# Editing a nanobody against LiaF

The target is LiaF, a cell wall-active antibiotics response protein from Enterococcus cecorum.

Target sequence: MAKKNIIMVQTKEPSEEKEFISKKSYIGTQMIGNEVFEFDDINLTIFVGDSIIDLGNTILPKGKNVIVLRKGFGRTRILVPHGIQIDILHEAFRGEFHFQQYHYSLNAEEVKIHDMKYAESERKIKIISNVIMGDLEVIRV

Starting nanobody, numbered sequentially along the chain: DVQLQASGGGSVQAGGSLRLSCVASQNLSSDWVLGWYRQVPGSQRERVALILDDYITYAGSVEGRFTISRDNAKNSIYLQMNNLKPEDSAVYYCRAYLGRDYWGQGTQVTVSS

Predicted structure:
Amino acid sequence: MAKKNIIMVQTKEPSEEKEFISKKSYIGTQMIGNEVFEFDDINLTIFVGDSIIDLGNTILPKGKNVIVLRKGFGRTRILVPHGIQIDILHEAFRGEFHFQQYHYSLNAEEVKIHDMKYAESERKIKIISNVIMGDLEVIRV
Amino acid sequence: DVQLQASGGGSVQAGGSLRLSCVASQNLSSDWVLGWYRQVPGSQRERVALILDDYITYAGSVEGRFTISRDNAKNSIYLQMNNLKPEDSAVYYCRAYLGRDYWGQGTQVTVSS
């Protein structure tokens, strides 16, 4: 059973002058971006639970904006702005991957999505995800 | 295949209220990403409000004035718009997403000063 909590975490900036949100949870639903905020890199390690990460109301700083997700079991939905270049590296033992026209059923497989203009874009998002069992959906909002 | 029918638009004076409705042709479970978007001619369609299960968020320009809600028994999504401003004038579209996008036909909202 998933608990539905919204957690906004302001953590110490890494050496690259970015703040990041870091959470560990064994059970529960995690939500990021429920309120308007300036984006920080996100590092999320979850054993069981569904996650919603909403970047549609965020202020994206210049440079690469990184989400790292490691999850055992559960669904993840990442809501991203239109017009932003995205790079996705997603690995799952079992689960569905959905992003725009890309739809894959994964069986110990890896998906790499790289927008053509990613490298030259000033503001961009990189998603690195490892999931044992669960779906990853990246949805333009 | 899901069909969405939007209604409730119209003309209103600044400071007034309108309630938009969107009826779906089938039941929309909590897994659906539901929202309202608006578009003025010559601009991109912009997100106004989104509801996903118990996660609700709004564009900054409408927060505190607009409320999104759903009624699962009626397969309906609503947008209550209070304290309307001329800059809220647009065609409003409802959206439902579960792996695929479905859009309503739009309903015009016009706010006169």

Structures and outcomes here are computed rather than measured, with each design judged by its predicted interface.

## Round 1

The nanobody receives Y55→K in CDR2 and R95→E in CDR3. Computed binding goes down sharply, and both edits are dropped. In the starting design, Y55 lies against target M31, N34, I52 and D54, hydrogen bonding to that aspartate and the G33 backbone. Binder R95 bonds to the backbone of target R140. The variant has no reliable placement, plausibly because lysine lacks the ring and glutamate cannot donate arginine's hydrogen bond.

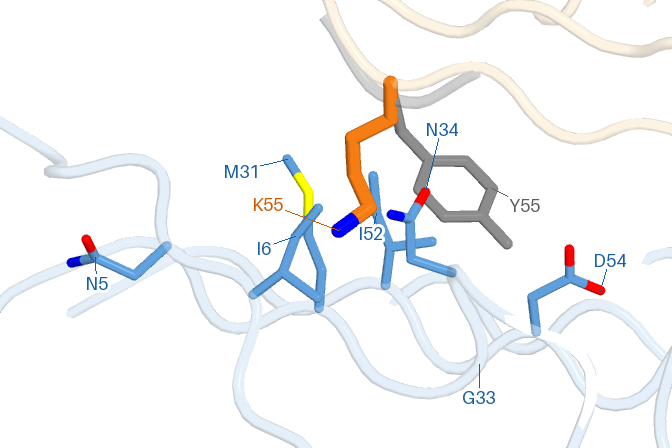
Y55→K overlaid on the earlier pose, with the old side chain gray, the new one orange, and target residues including M31, I52 and D54 blue. Each close-up shows one of several predicted models, with close polar atoms joined by dashes; a bond that most other predictions lack is treated as absent in the text.

## Round 2

S29→D in CDR1 and G99→L in CDR3 are together predicted to strengthen binding. Binder position 29 makes no lasting contact either way. G99 only grazes target H103 and E137, whereas leucine rests against target H98 and H103. That added packing is the likelier explanation, although contacts also shift around binder R47 and Y55. This becomes the best design so far.

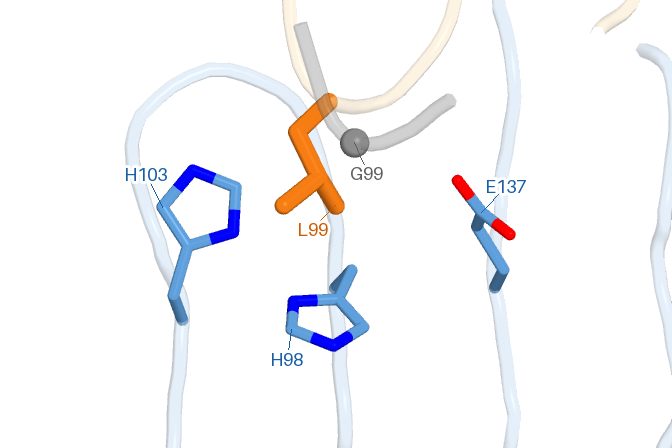
G99→L beside target H98, H103 and E137.

## Round 3

With three CDR2 edits, L50→P, L52→R and Y58→F, predicted affinity is much lower, so none stays. Beforehand, binder L50 covers target L79 and V141, L52 meets target I52 and R77, and the Y58 backbone bonds to target N57. The new complex is too uncertain to read. Proline may distort the binder's backbone, and arginine may be repelled by target R77.

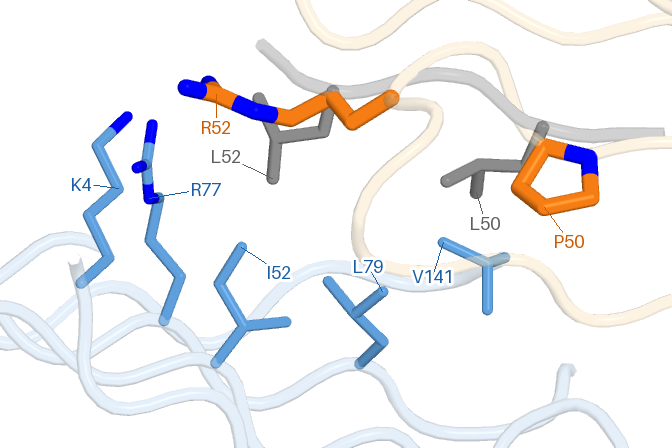
L52→R and L50→P overlaid on the earlier pose, near target I52, R77, L79 and V141.

## Round 4

Pairing D31→L in CDR1 with Y55→K is expected to hurt badly, and the pair is discarded. Leucine cannot keep binder D31's salt bridge to target R75, while lysine removes the ring that sits against target I52 and D54. No dependable binding mode emerges, and either loss could be responsible.

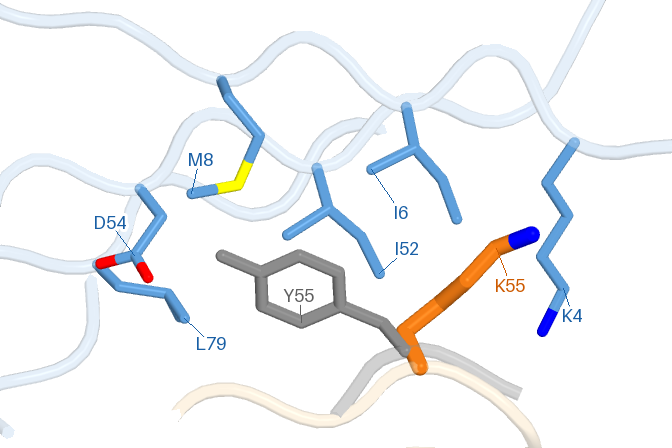
Y55→K overlaid on the earlier pose, near target I6, M8, I52 and D54.

## Round 5

This round combines S30→T and V33→L in CDR1, T57→S in CDR2 and the reversal L99→G. Computed binding goes up, and all four carry forward. The longer L33 settles against target I139, which valine only brushed, and S57 gains a hydrogen bond to target D54. Binder position 30 stays at the fringe of target R77. The new contacts seem to outweigh the histidine packing surrendered at binder position 99, though no edit is tested alone.

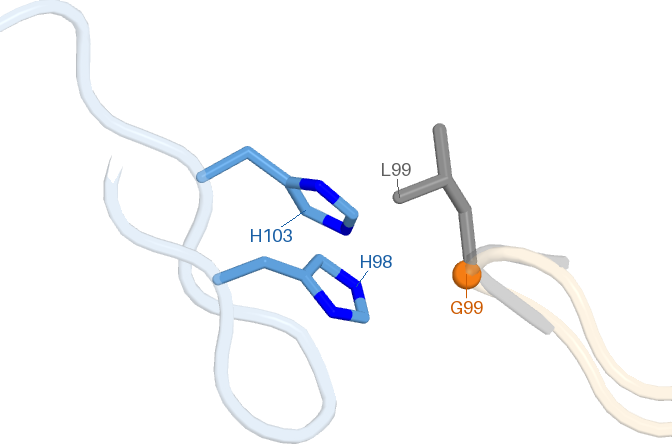
L99→G beside target H98 and H103, with the old binder overlaid on the new pose.

## Round 6

The variant with binder edits D54→V and S57→Q in CDR2, plus R95→E, is far inferior by the score and is set aside. The binder's D54 hardly reaches target M31, but S57 and R95 hydrogen bond to target D54 and R140, respectively. Disturbing those bonds is a reasonable explanation, though there is no trustworthy new pose to confirm it.

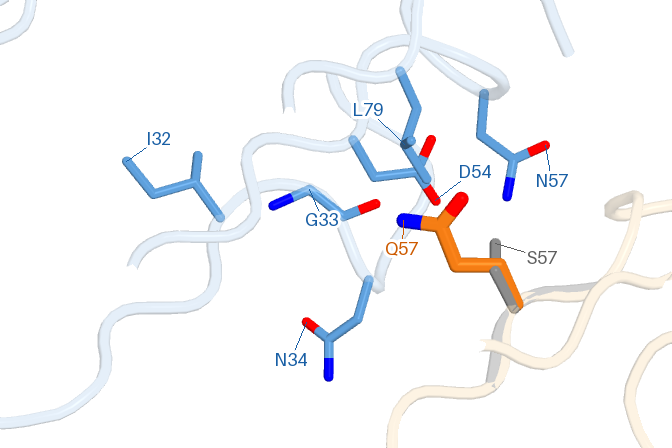
S57→Q overlaid on the earlier pose, near target N34, D54 and N57.

## Round 7

D53→Y and Y55→S, both in CDR2, are predicted to weaken binding. The new Y53 lies against target I52 and R77 and hydrogen bonds to the latter, but little S55 holds nothing steadily. The nanobody shifts, picking up some contacts while losing those from L50 to target L79 and S57 to target D54. A tyrosine two positions away apparently cannot stand in for Y55. Neither edit is kept.

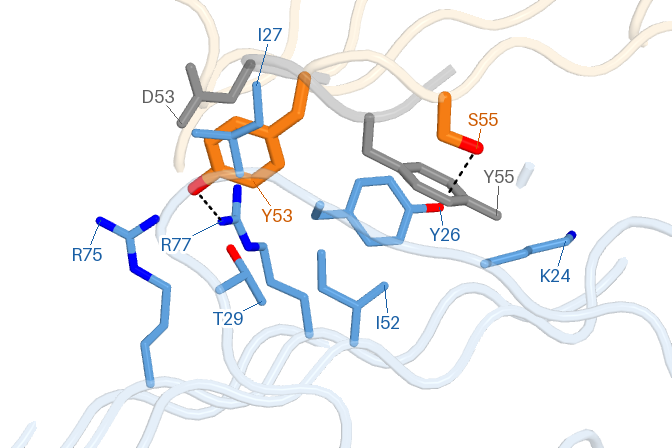
Y55→S and D53→Y with target residues including I52, R75 and R77.

## Round 8

CDR1 takes L28→I and two reversals, T30→S and L33→V. Predicted affinity is lower, so the best design so far stands. Binder positions 28 and 30 have little or no target contact before or after. The visible difference is that the shorter V33 pulls away from target I139, suggesting that leucine's extra reach is useful here.

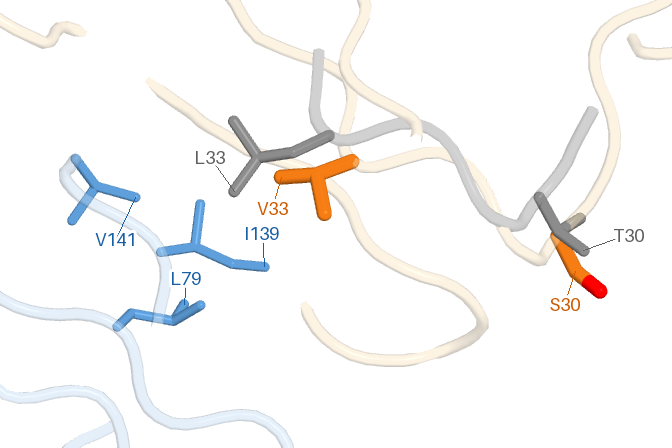
L33→V and T30→S with target L79, I139 and V141.

## Round 9

With Y55→N and the CDR3 edit Y97→M, computed binding goes down steeply, and both are rejected. Two binder rings disappear: Y55 from target M31, I52 and D54, and Y97 from target I139. Asparagine and methionine may be poor substitutes for those broad surfaces, but the variant cannot be placed with any certainty.

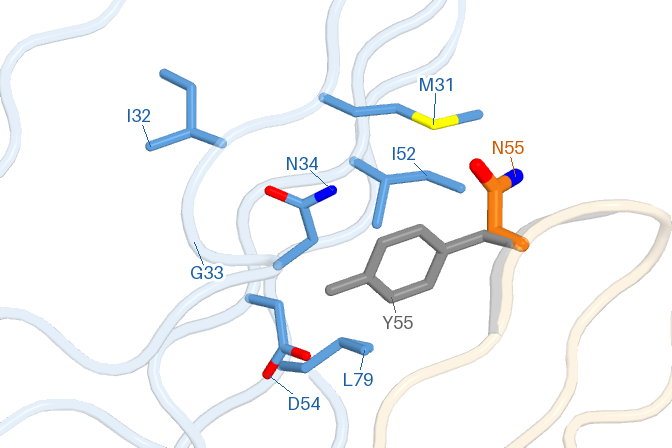
Y55→N overlaid on the earlier pose, near target M31, I52 and D54.

## Round 10

D31→S and Y55→F are expected to hurt considerably and are not retained. Phenylalanine preserves the ring's packing and even extends it to target G33 and N34, but lacks the hydroxyl that bonds to target D54. Serine gives up the salt bridge to target R75. Although binder R47 gains a salt bridge to target D54, the result suggests that one or both lost polar contacts matter more.

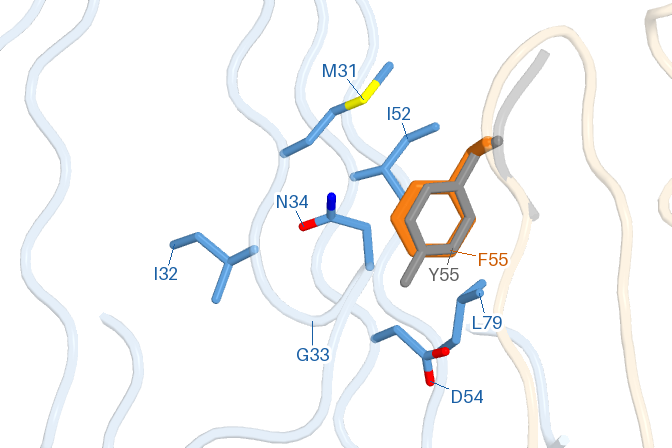
Y55→F among target M31, G33, N34, I52 and D54.

## Round 11

The combination of D31→V, L33→F and L50→G is inferior by the score and goes no further. F33 reaches both target I139 and V141, but glycine abandons the packing on target L79 and V141, and valine loses the bridge to target R75. Binder D53 now pairs with target R75 and R77, and binder W32 meets target H98, which may cushion those losses.

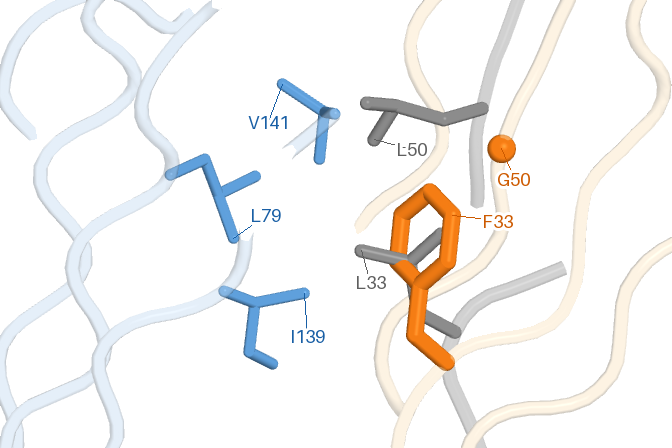
L33→F and L50→G beside target L79, I139 and V141.

## Round 12

Next come L33→F, Y55→P and R95→K. Predicted affinity is far lower, and all three are dropped. No convincing pose replaces the old one, in which L33 meets target I139 and Y55 and R95 bond to target D54 and R140. Proline offers neither an aromatic face nor a hydroxyl. Lysine preserves arginine's charge but may miss its hydrogen bonding geometry.

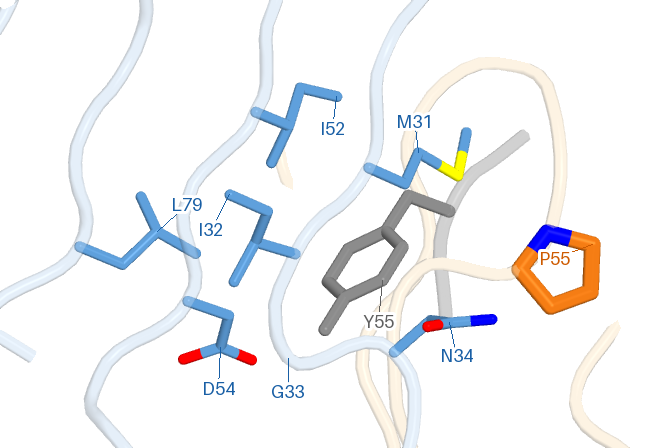
Y55→P with target residues including M31, I52 and D54.

## Round 13

Y58→W and R95→Y are predicted to weaken binding greatly, so neither stays. Binder position 58 keeps its bond to target N57, which uses the binder's backbone and needs no particular side chain. Y95 loses arginine's hold on the target R140 backbone, and binder L50 slips off target L79. This points toward position 95, although a cost from the bulky tryptophan cannot be excluded.

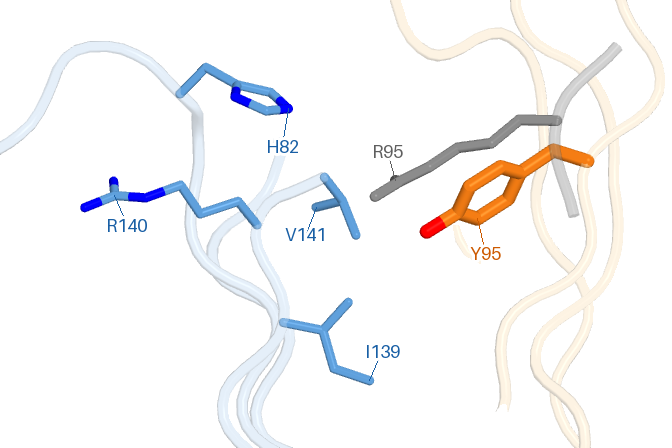
R95→Y near target H82, I139, R140 and V141.

## Round 14

After R95→I and G99→S in CDR3, computed binding goes down a long way, and the pair is discarded. Binder G99 only skims target H98, Q100 and H103, so it has little contact to lose. Isoleucine's inability to hydrogen bond to target R140 through its side chain seems the likelier cause, but the new placement is unreliable.

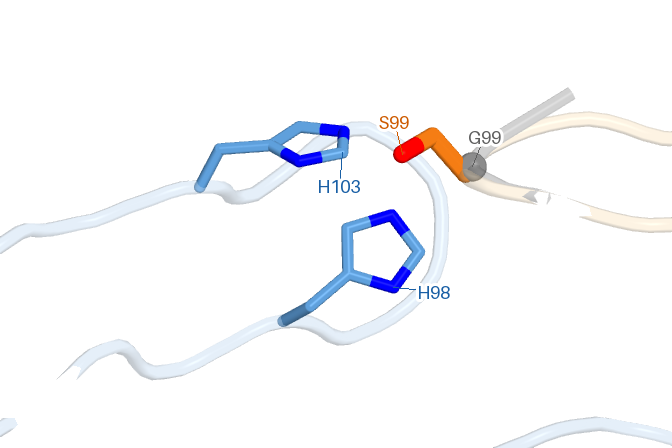
G99→S overlaid on the earlier pose, beside target H98 and H103.

## Round 15

Y55→R with G99→A is expected to hurt, and the best design so far is unchanged. R55 forms a salt bridge with target D54, and A99 rests on target H98. However, tyrosine's packing on target M31 and I52 is gone, as are the contacts from binder L50 to target L79 and S57 to target D54. Matching the aspartate's charge appears insufficient at a site that is also partly hydrophobic.

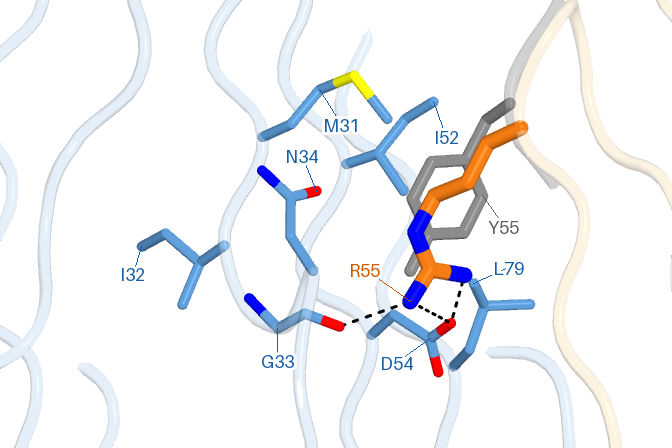
Y55→R near target M31, I52 and D54.

## Round 16

The binder edits D54→G in CDR2 and L98→K in CDR3 make a design that is superior by the score, and both carry forward. Neither new residue touches the target consistently, so their own contacts do not explain the gain. Neighbouring binder D53 does acquire a salt bridge to target R77. Glycine's flexibility might let the loop present that aspartate better, but the two edits are not separated.

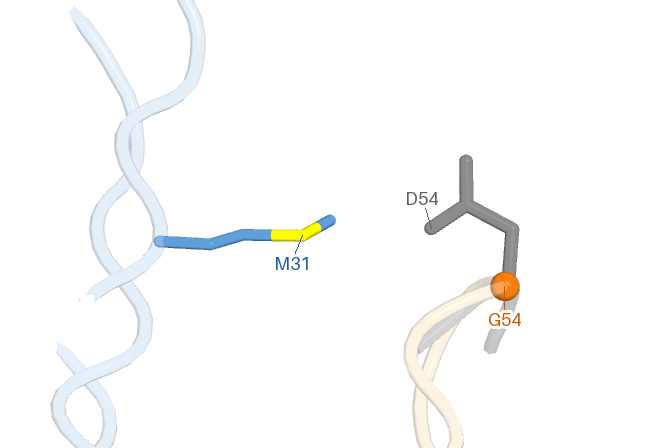
Binder D54→G near target M31.

## Round 17

L50→F and A59→S in CDR2 join G99→R. Predicted affinity is higher, making this the best design so far. F50 offers a larger hydrophobic face to the same target residues, L79 and V141. R99 trades glycine's backbone bond to target H103 for packing on both H98 and H103 and a hydrogen bond to H98. S59 remains marginal beside target N57, while binder L33 loses its packing on target I139. Either larger side chain could account for the gain.

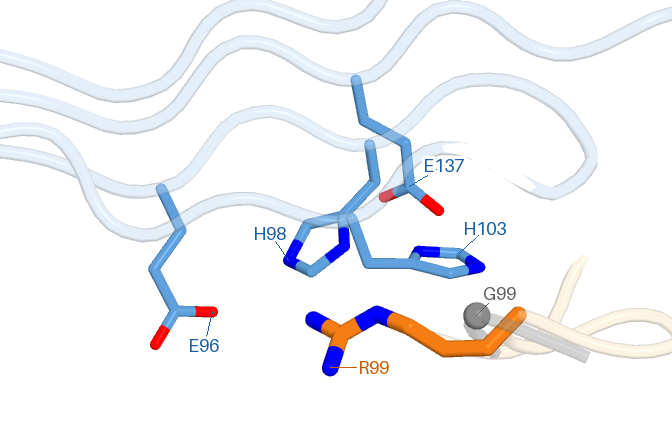
G99→R among target E96, H98, H103 and E137.

## Round 18

F50→W and Y97→D are predicted to weaken binding substantially, and neither is adopted. Tryptophan still covers target L79 and V141 but also reaches target D54, which loses its hydrogen bonds from binder Y55 and S57. D97 retains almost none of tyrosine's contact with target I139. Crowding at position 50 and a charge beside a hydrophobic residue are both plausible costs.

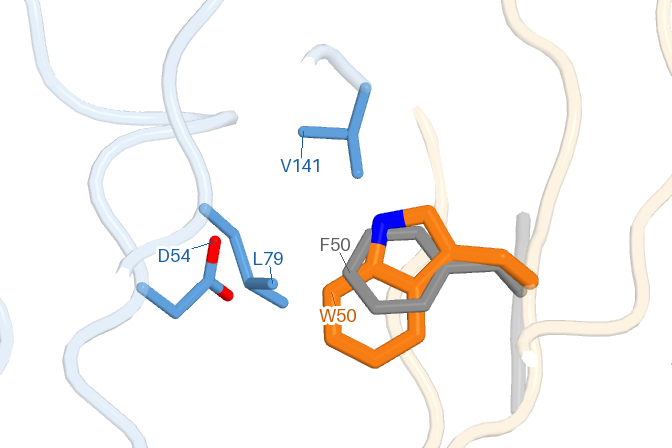
F50→W beside target D54, L79 and V141.

## The resulting design

The best design overall comes from round 17 and is far superior to the start by the score. It carries S29→D, S30→T, V33→L, L50→F, D54→G, T57→S, A59→S, L98→K and G99→R.

Final sequence: DVQLQASGGGSVQAGGSLRLSCVASQNLDTDWLLGWYRQVPGSQRERVAFILDGYISYSGSVEGRFTISRDNAKNSIYLQMNNLKPEDSAVYYCRAYKRRDYWGQGTQVTVSS

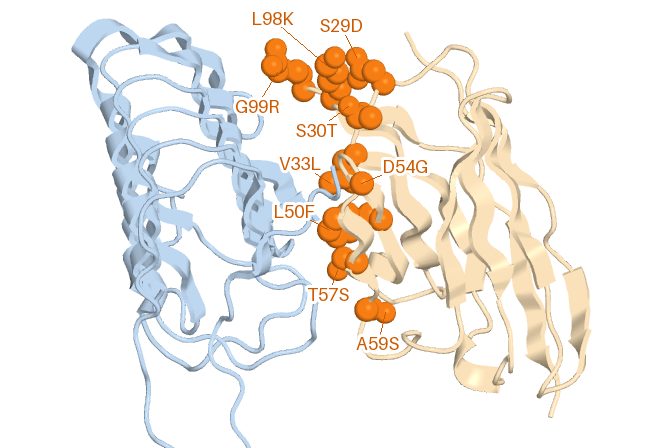
The final complex, with LiaF pale blue, the nanobody pale orange, and side chains that differ from the start as orange spheres.

## What LiaF wants from a binder

The predictions favor hydrophobic cover over the target's strands, combined with specific polar contacts. Because edits always come in groups, preferences at single positions are inferences.

The most consistent are tyrosine at binder position 55 and arginine at 95. Tyrosine supplies both a ring for target M31 and I52 and a hydroxyl for target D54, while arginine reaches the target R140 backbone. Every variant replacing either has lower predicted affinity.

For packing, the predictions favor phenylalanine or leucine at binder position 50 against target L79 and V141, leucine at 52 against target I52, R77 and L79, and tyrosine at 97 against target I139. The binder's framework residues Y37 and R47 add cover on target V141.

For polar contacts, they favor aspartates at binder positions 31 and 53 facing target R75 and R77, and a small serine at 57 bonding to target D54 and N57. Binder R47 and the Y58 backbone also hold target N57. At binder position 99, leucine and arginine both reach target H98 and H103 in improved designs, although glycine is workable too.

The changes to avoid, according to these predictions, are replacing binder Y55 or R95, removing the acid at 31 or the ring at 97, and putting glycine, proline or tryptophan at 50. A new contact is seldom expected to help if it costs the hydrogen bonds around target D54.